# Nanobody mutants against Gp172

The target is Gp172: MEENQIKLLLMNQRSEYLIGKVTELDEEPSILIEKCYEVTGEDTMIPFPKYSSQRDVFLTSENILSILDPTPKLLEIYNKL

The starting nanobody, numbered sequentially rather than by an antibody scheme, is: EVQLVESGGGVVQPGGSLRLSCAASGFTLSDYAMYWYRQAAGIERELIASIYNNGYLEYADSVKGRFTISRDNSENTMYLQMNSLRAEDTGLYYCVKLNLYEGPGGAVLVSYHWGQGTLVTVSS

Computed backbone of the complex, before any changes:
Amino acid sequence: MEENQIKLLLMNQRSEYLIGKVTELDEEPSILIEKCYEVTGEDTMIPFPKYSSQRDVFLTSENILSILDPTPKLLEIYNKL
Amino acid sequence: EVQLVESGGGVVQPGGSLRLSCAASGFTLSDYAMYWYRQAAGIERELIASIYNNGYLEYADSVKGRFTISRDNSENTMYLQMNSLRAEDTGLYYCVKLNLYEGPGGAVLVSYHWGQGTLVTVSS
């Protein structure tokens, strides 16, 4: 599995960033993020979502402002999970 | 037990060069993000160079083009080649290792293991 699929999502109208393996799909909800965490600092993250053991989450494209590459530090931390 | 031992510091004239070494034991150096920090008297510690598990490198603007971070995995050692040294490069240079641990609620947290530091003095 290629590391270039690990992306940082900036959510529309929200301040948190999500990190995980992102797959773009042909129909809504068009974004699947697997093994999802919320980034809470330059070097910290927590399981996402809260109150669920689910870590593979479908998101609608309208809720995503940007799909970004994580920093090298965040990527290294994520890949050790 | 994780240990980081810096060496190679000393007194050098402006424009000179030094090579710092960080010998690691208790872990495989190439498996972790590693850093060089420095601290001048009365100033907060400054991150100056980073090398990541995947080989990606980062430098502070203040040293970019003059300093090179590298590692030798067979020697389990990280290096900092410092060229074109200036008076403002004077300080205590630390080798630093990133560690992961789990916090409350499954939070992924980090801590840092610091070496003892090696002193670099750039003086005419």

All structures and outcomes described here are computed predictions, and none has been measured experimentally.

## A107F

A107, in the binder's CDR3, lightly brushes target residues M45, I46 and P47. In the computational screen, A107F is predicted to weaken binding severely. The mutant has no reliably modelled binding mode, possibly because a rigid phenyl ring cannot fit against this target strand. The starting design remains the incumbent, the best design so far and the basis for the next mutant.

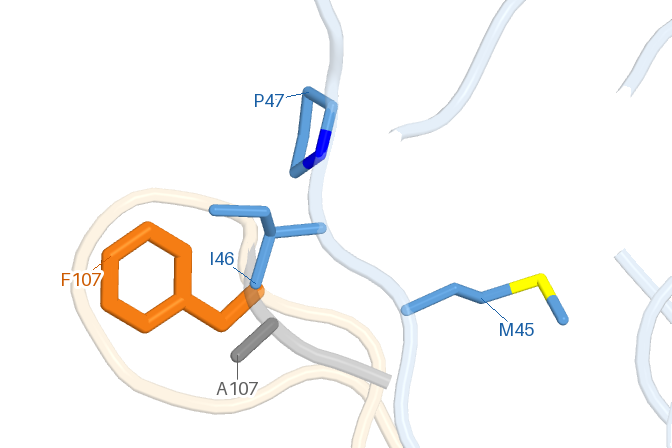
A107F beside target M45, I46 and P47, with the old side chain in gray, the new one in orange and target residues in blue. The close-ups each come from a single predicted structure, whose polar contacts are dashed; only those that persist from model to model count as bonds in the text.

## G106F+V110Y

In CDR3, G106 grazes target P47, while V110 rests against target D43 and I77. The G106F+V110Y mutant is predicted to bind far worse and is dropped. Its position on the target is uncertain. Either aromatic ring could crowd the interface, and losing glycine could restrict the loop, but the two mutations' effects cannot be separated.

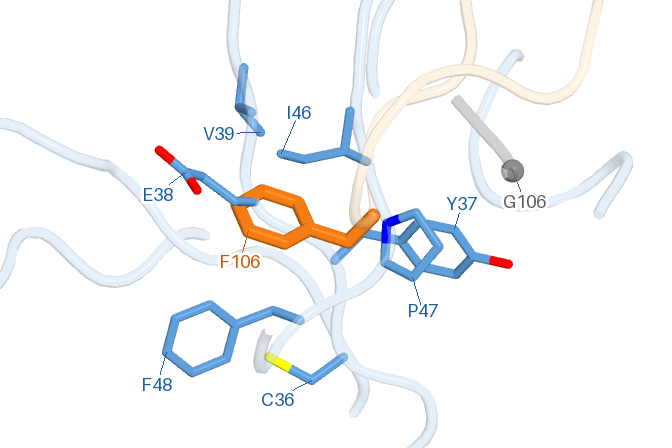
G106F, superimposed on the incumbent's pose, near target Y37, I46, P47 and F48.

## L109F

L109 in CDR3 lies against target T44. L109F makes essentially no difference to predicted complex formation, and leucine stays. F109 meets the same threonine and gains no other partner, suggesting that there is room for a ring here but little for it to do.

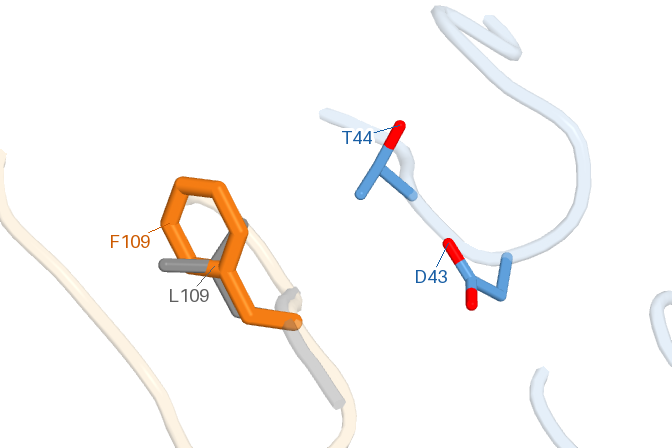
L109F with target D43 and T44.

## L98N

L98 in CDR3 makes only marginal contact with target I77. Under L98N, predicted binding is much worse, and the mutation is rejected. No dependable complex emerges. So slight a contact does not explain the loss; leucine may instead support the shape of CDR3 in a way that polar asparagine cannot.

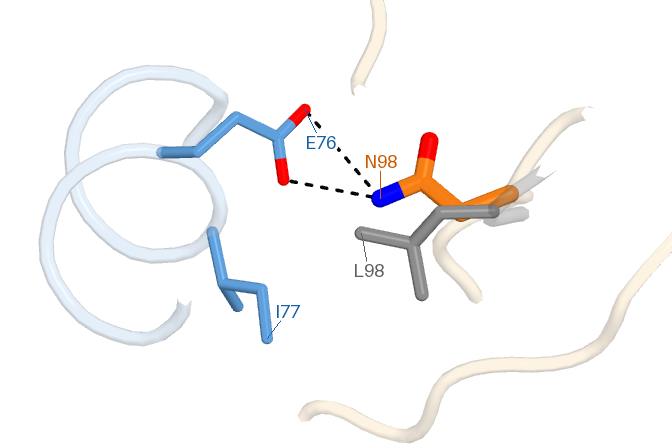
L98N near target E76 and I77.

## A33L

A33 in CDR1 forms a backbone hydrogen bond with E76 on a target helix. Introduced into the binder, A33L severely compromises predicted affinity, so alanine is retained. The mutant cannot be placed with confidence. A backbone bond requires a close approach, which the larger leucine probably obstructs.

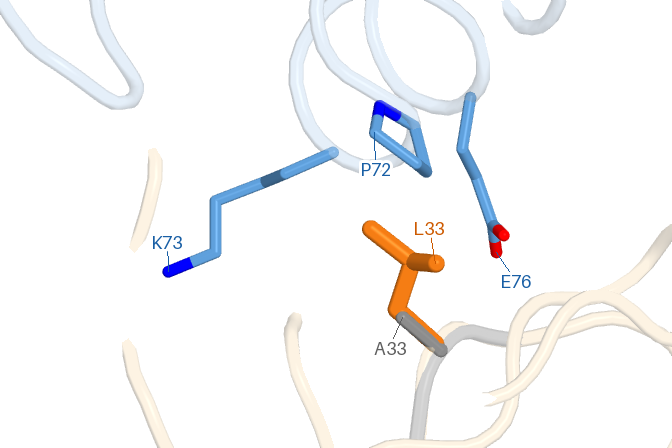
A33L, overlaid on the incumbent's pose, with target P72, K73 and E76.

## N53H

N53 in CDR2 sits against target E76 and makes a backbone hydrogen bond with it. N53H versus the incumbent is roughly a tie in predicted binding, and the incumbent stands. H53 keeps both interactions and adds another hydrogen bond to E76. The cost of accommodating and desolvating the ring may offset that bond.

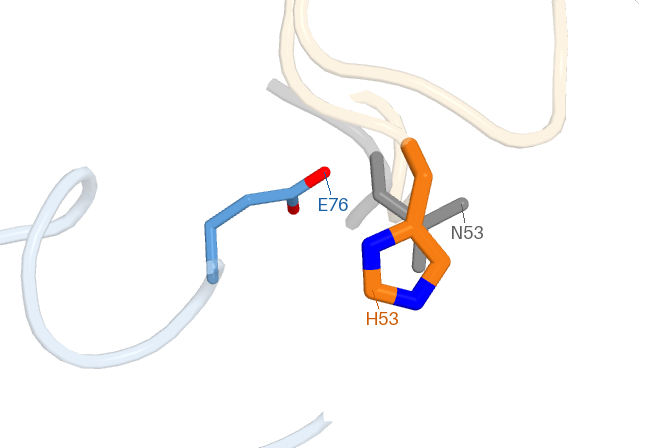
N53H beside target E76.

## A107G

A107G removes the CDR3 methyl group at the position skimming target M45, I46 and P47. The screen predicts much weaker binding, and alanine stays. No well-defined pose is obtained. Glycine may loosen the backbone next to binder V108, which forms a main-chain hydrogen bond with target M45 in the incumbent.

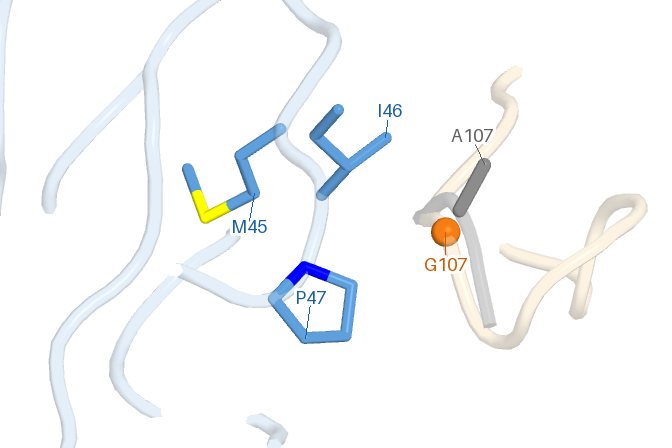
A107G with target M45, I46 and P47.

## L100G

L100 in CDR3 nestles against I77 and K80 of the target helix. The L100G mutant is discarded, with far poorer predicted binding. Its placement is unresolved. Removing the side chain probably uncovers a nonpolar patch formed by the target's isoleucine and the hydrocarbon stem of its lysine.

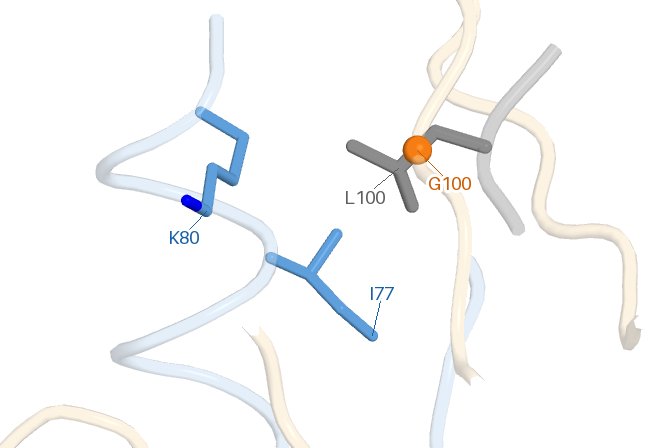
L100G beside target I77 and K80.

## L98K

L98K places a positive charge at the CDR3 position that just reaches target I77. The predicted consequence for complex formation is a large loss, and leucine is kept. There is no trustworthy pose to inspect. Repulsion from nearby target K73 is possible, but neutral asparagine also fares badly, so loss of hydrophobic character is the simpler inference.

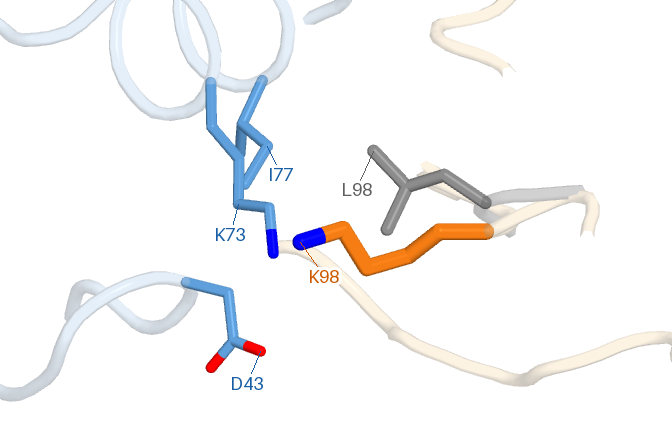
L98K, superimposed on the incumbent's pose, among target D43, K73 and I77.

## L100E

L100E puts a carboxylate where the binder's leucine meets target I77 and K80. Under this mutation, binding is expected to be far worse, and the incumbent holds. The model settles on no clear complex. Glutamate could in principle pair with K80, but burying its charge against I77 probably costs more than such a pair returns.

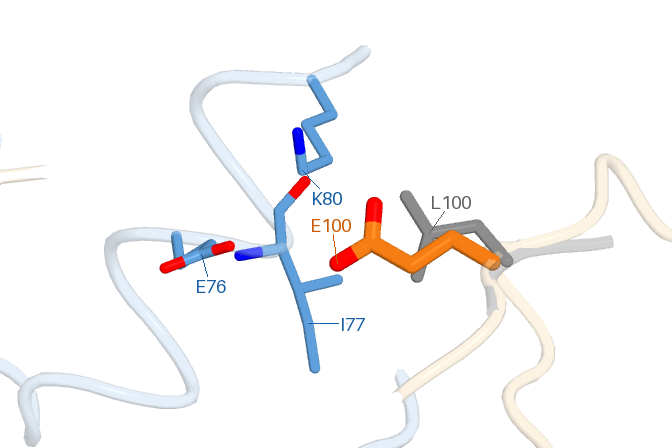
L100E, overlaid on the incumbent's pose, with target E76, I77 and K80.

## L100V

L100V shortens the same side chain, which contacts target I77 and K80, by one carbon. Introduced into the binder, it improves predicted affinity, and this mutant becomes the incumbent. V100 retains both partners, so the contacts alone do not explain the gain. Unlike glycine or glutamate, valine preserves a hydrophobic surface, and its compact, β-branched shape may fit better or steady the loop.

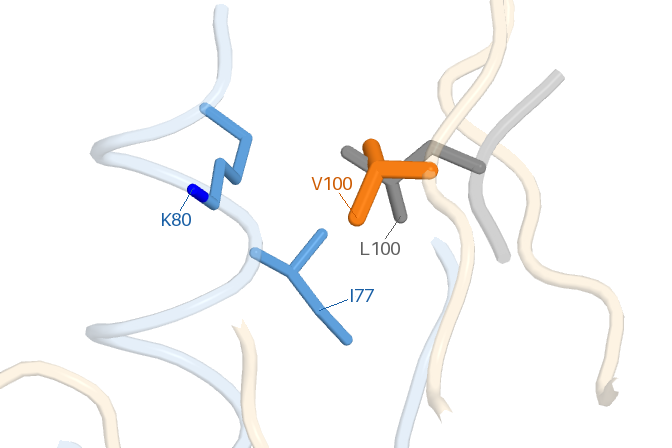
L100V beside target I77 and K80.

## A107Q+L109Q

Binder A107 lightly touches target M45, I46 and P47, and binder L109 leans on target T44. Against the incumbent, A107Q+L109Q comes out about even in predicted binding and is not adopted. Q107 packs against target I46, whereas Q109 leaves T44 and only grazes target D43. Binder E102 also gains contact with target L81. These changes may cancel, or each may matter little.

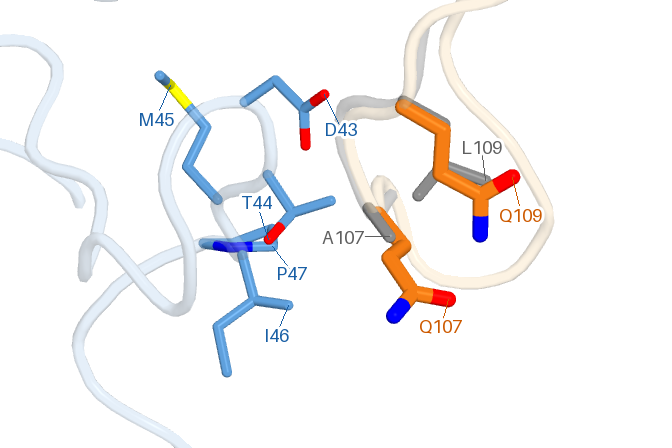
A107Q+L109Q along target residues D43 to P47.

## Y32W

In the incumbent, Y32 of CDR1 lies against target K80. In the screen, Y32W is predicted to leave binding about unchanged, so tyrosine stays. W32 contacts the same lysine, suggesting that either aromatic ring covers its hydrocarbon stem adequately.

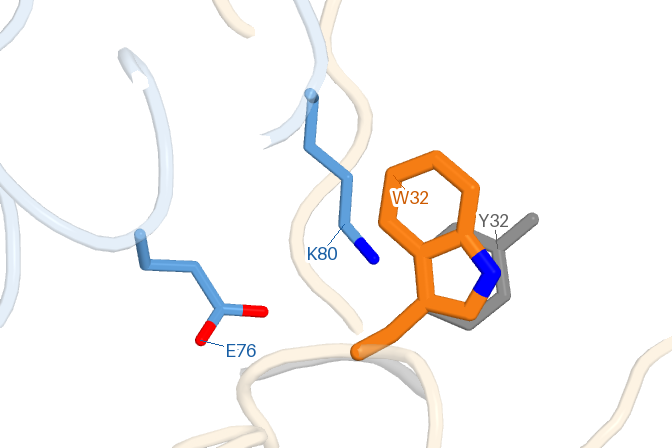
Y32W near target E76 and K80.

## Y56Q+Y112H

Y56 in CDR2 rests on target P72, and Y112 in CDR3 hydrogen-bonds to target D43 and K73. The Y56Q+Y112H mutant is predicted to bind worse and is set aside. Q56 still contacts P72, but H112 has no persistent target partner. The shorter histidine's loss of both hydrogen bonds is a plausible cause, although removing the aromatic ring from P72 may also contribute.

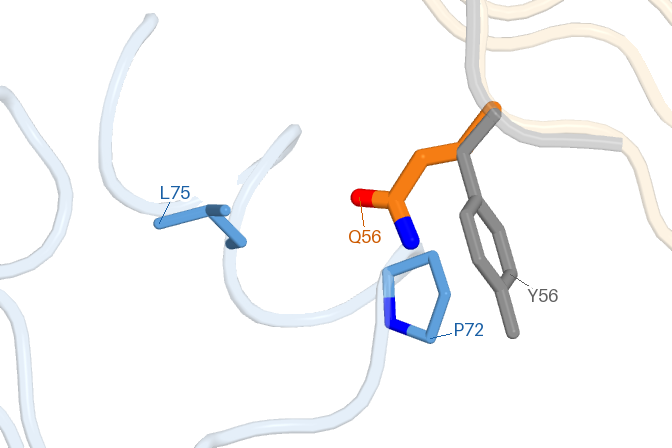
Y56Q with target P72 and L75.

## N53S

N53S shortens the CDR2 residue that makes a backbone hydrogen bond with target E76. The result for complex formation is a predicted gain, and N53S joins L100V in the incumbent. S53 keeps the backbone bond and adds a further hydrogen bond to E76. Histidine also adds one, without benefit, so the advantage may lie in supplying it from a small hydroxyl side chain that is easy to accommodate.

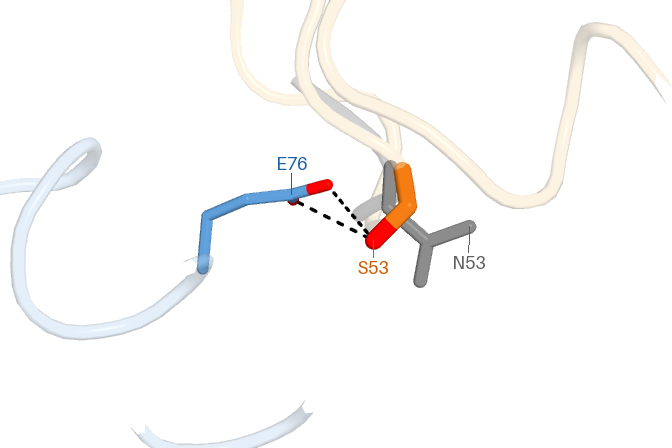
N53S beside target E76.

## V100W

V100 in CDR3 sits against target I77 and K80. Under V100W, modelled binding is much worse, and valine is retained. W100 contacts target K80 and L81 but no longer I77, and binder Y32 loses its contact with K80. Binder L98 now packs against I77, and binder Y112 gains a hydrogen bond to target D43. The bulky indole appears to force a rearrangement that these new contacts do not repay.

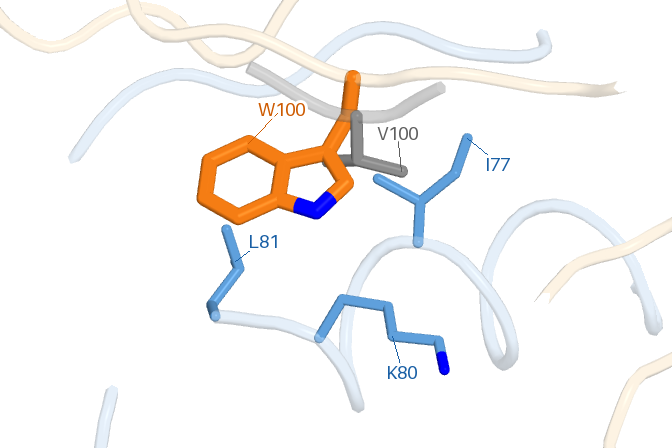
V100W with target I77, K80 and L81.

## E102I+A107V

In CDR3, E102 has no consistent target contact, and A107 skims target M45, I46 and P47. Introduced together, E102I+A107V improve predicted affinity, and both pass into the incumbent. V107 packs against target I46, while I102 just reaches target L81. Valine may suit the strand by being smaller than phenylalanine and less flexible than glycine or glutamine. Removing a charge near L81 could also help, and neither mutation is tested alone.

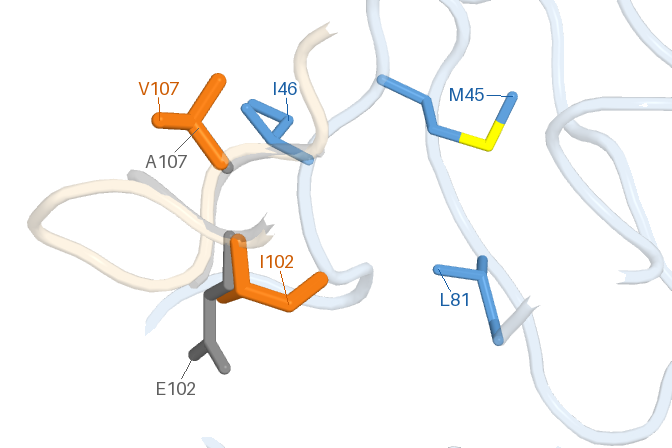
E102I+A107V near target M45, I46 and L81.

## L98K in the updated incumbent

Binder L98 now makes glancing contacts with target K73, E76 and I77. Comparing L98K with the incumbent gives the incumbent a large advantage in predicted binding, and leucine stays. The mutant again lacks a credible pose. Its failure in both backgrounds, even with acidic E76 nearby, is consistent with a structural need for a nonpolar side chain.

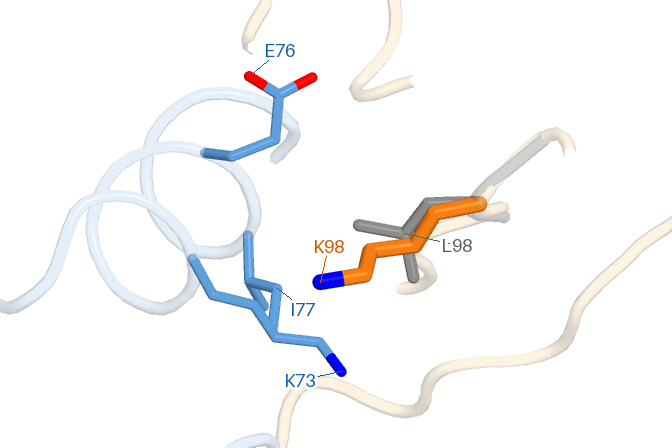
L98K, superimposed on the incumbent's pose, with target K73, E76 and I77.

## N53S+L100V+E102I+A107V

The best design overall carries these four mutations: EVQLVESGGGVVQPGGSLRLSCAASGFTLSDYAMYWYRQAAGIERELIASIYSNGYLEYADSVKGRFTISRDNSENTMYLQMNSLRAEDTGLYYCVKLNVYIGPGGVVLVSYHWGQGTLVTVSS

Its predicted binding is far better than that of the starting nanobody, and its interface is modelled with confidence.

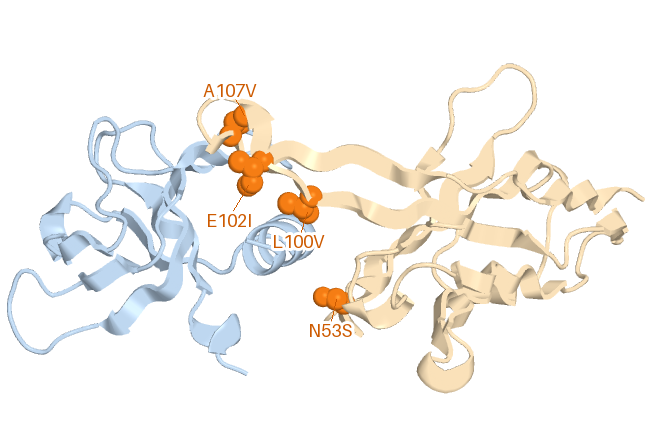
The final complex, with Gp172 in pale blue, the binder in pale orange and the side chains of N53S+L100V+E102I+A107V as orange spheres.

## What the predictions favor against Gp172

Along the target helix from P72 to K80, the predictions favor small or compact binder residues flanked by aromatic ones. A33 and S53 hydrogen-bond to target E76, and hydrophobic V100 covers target I77 and K80. Binder Y52 lies against target P72, K73 and E76, and Y56 against P72. Target K80 also receives packing from binder Y32 and a backbone hydrogen bond from D31.

At the target's strands and neighboring loops, the favored design uses modest hydrophobic side chains in CDR3. V107 meets target I46, while V108 contacts target Y37, M45 and L81 and pairs with the M45 backbone. V110 spans target D43 and I77, and Y112 reaches back to the helix to hydrogen-bond with K73. Binder L98 appears worth preserving despite its faint contacts.

The predictions disfavor glycine or a large aromatic at binder positions 100 and 107, glutamate at 100, polar or charged residues at 98, and leucine at 33. G106F+V110Y and Y56Q+Y112H are unfavorable as pairs. Larger side chains at 32 and 109 are tolerated without predicted benefit, so close fit appears to count for more against this target than added bulk.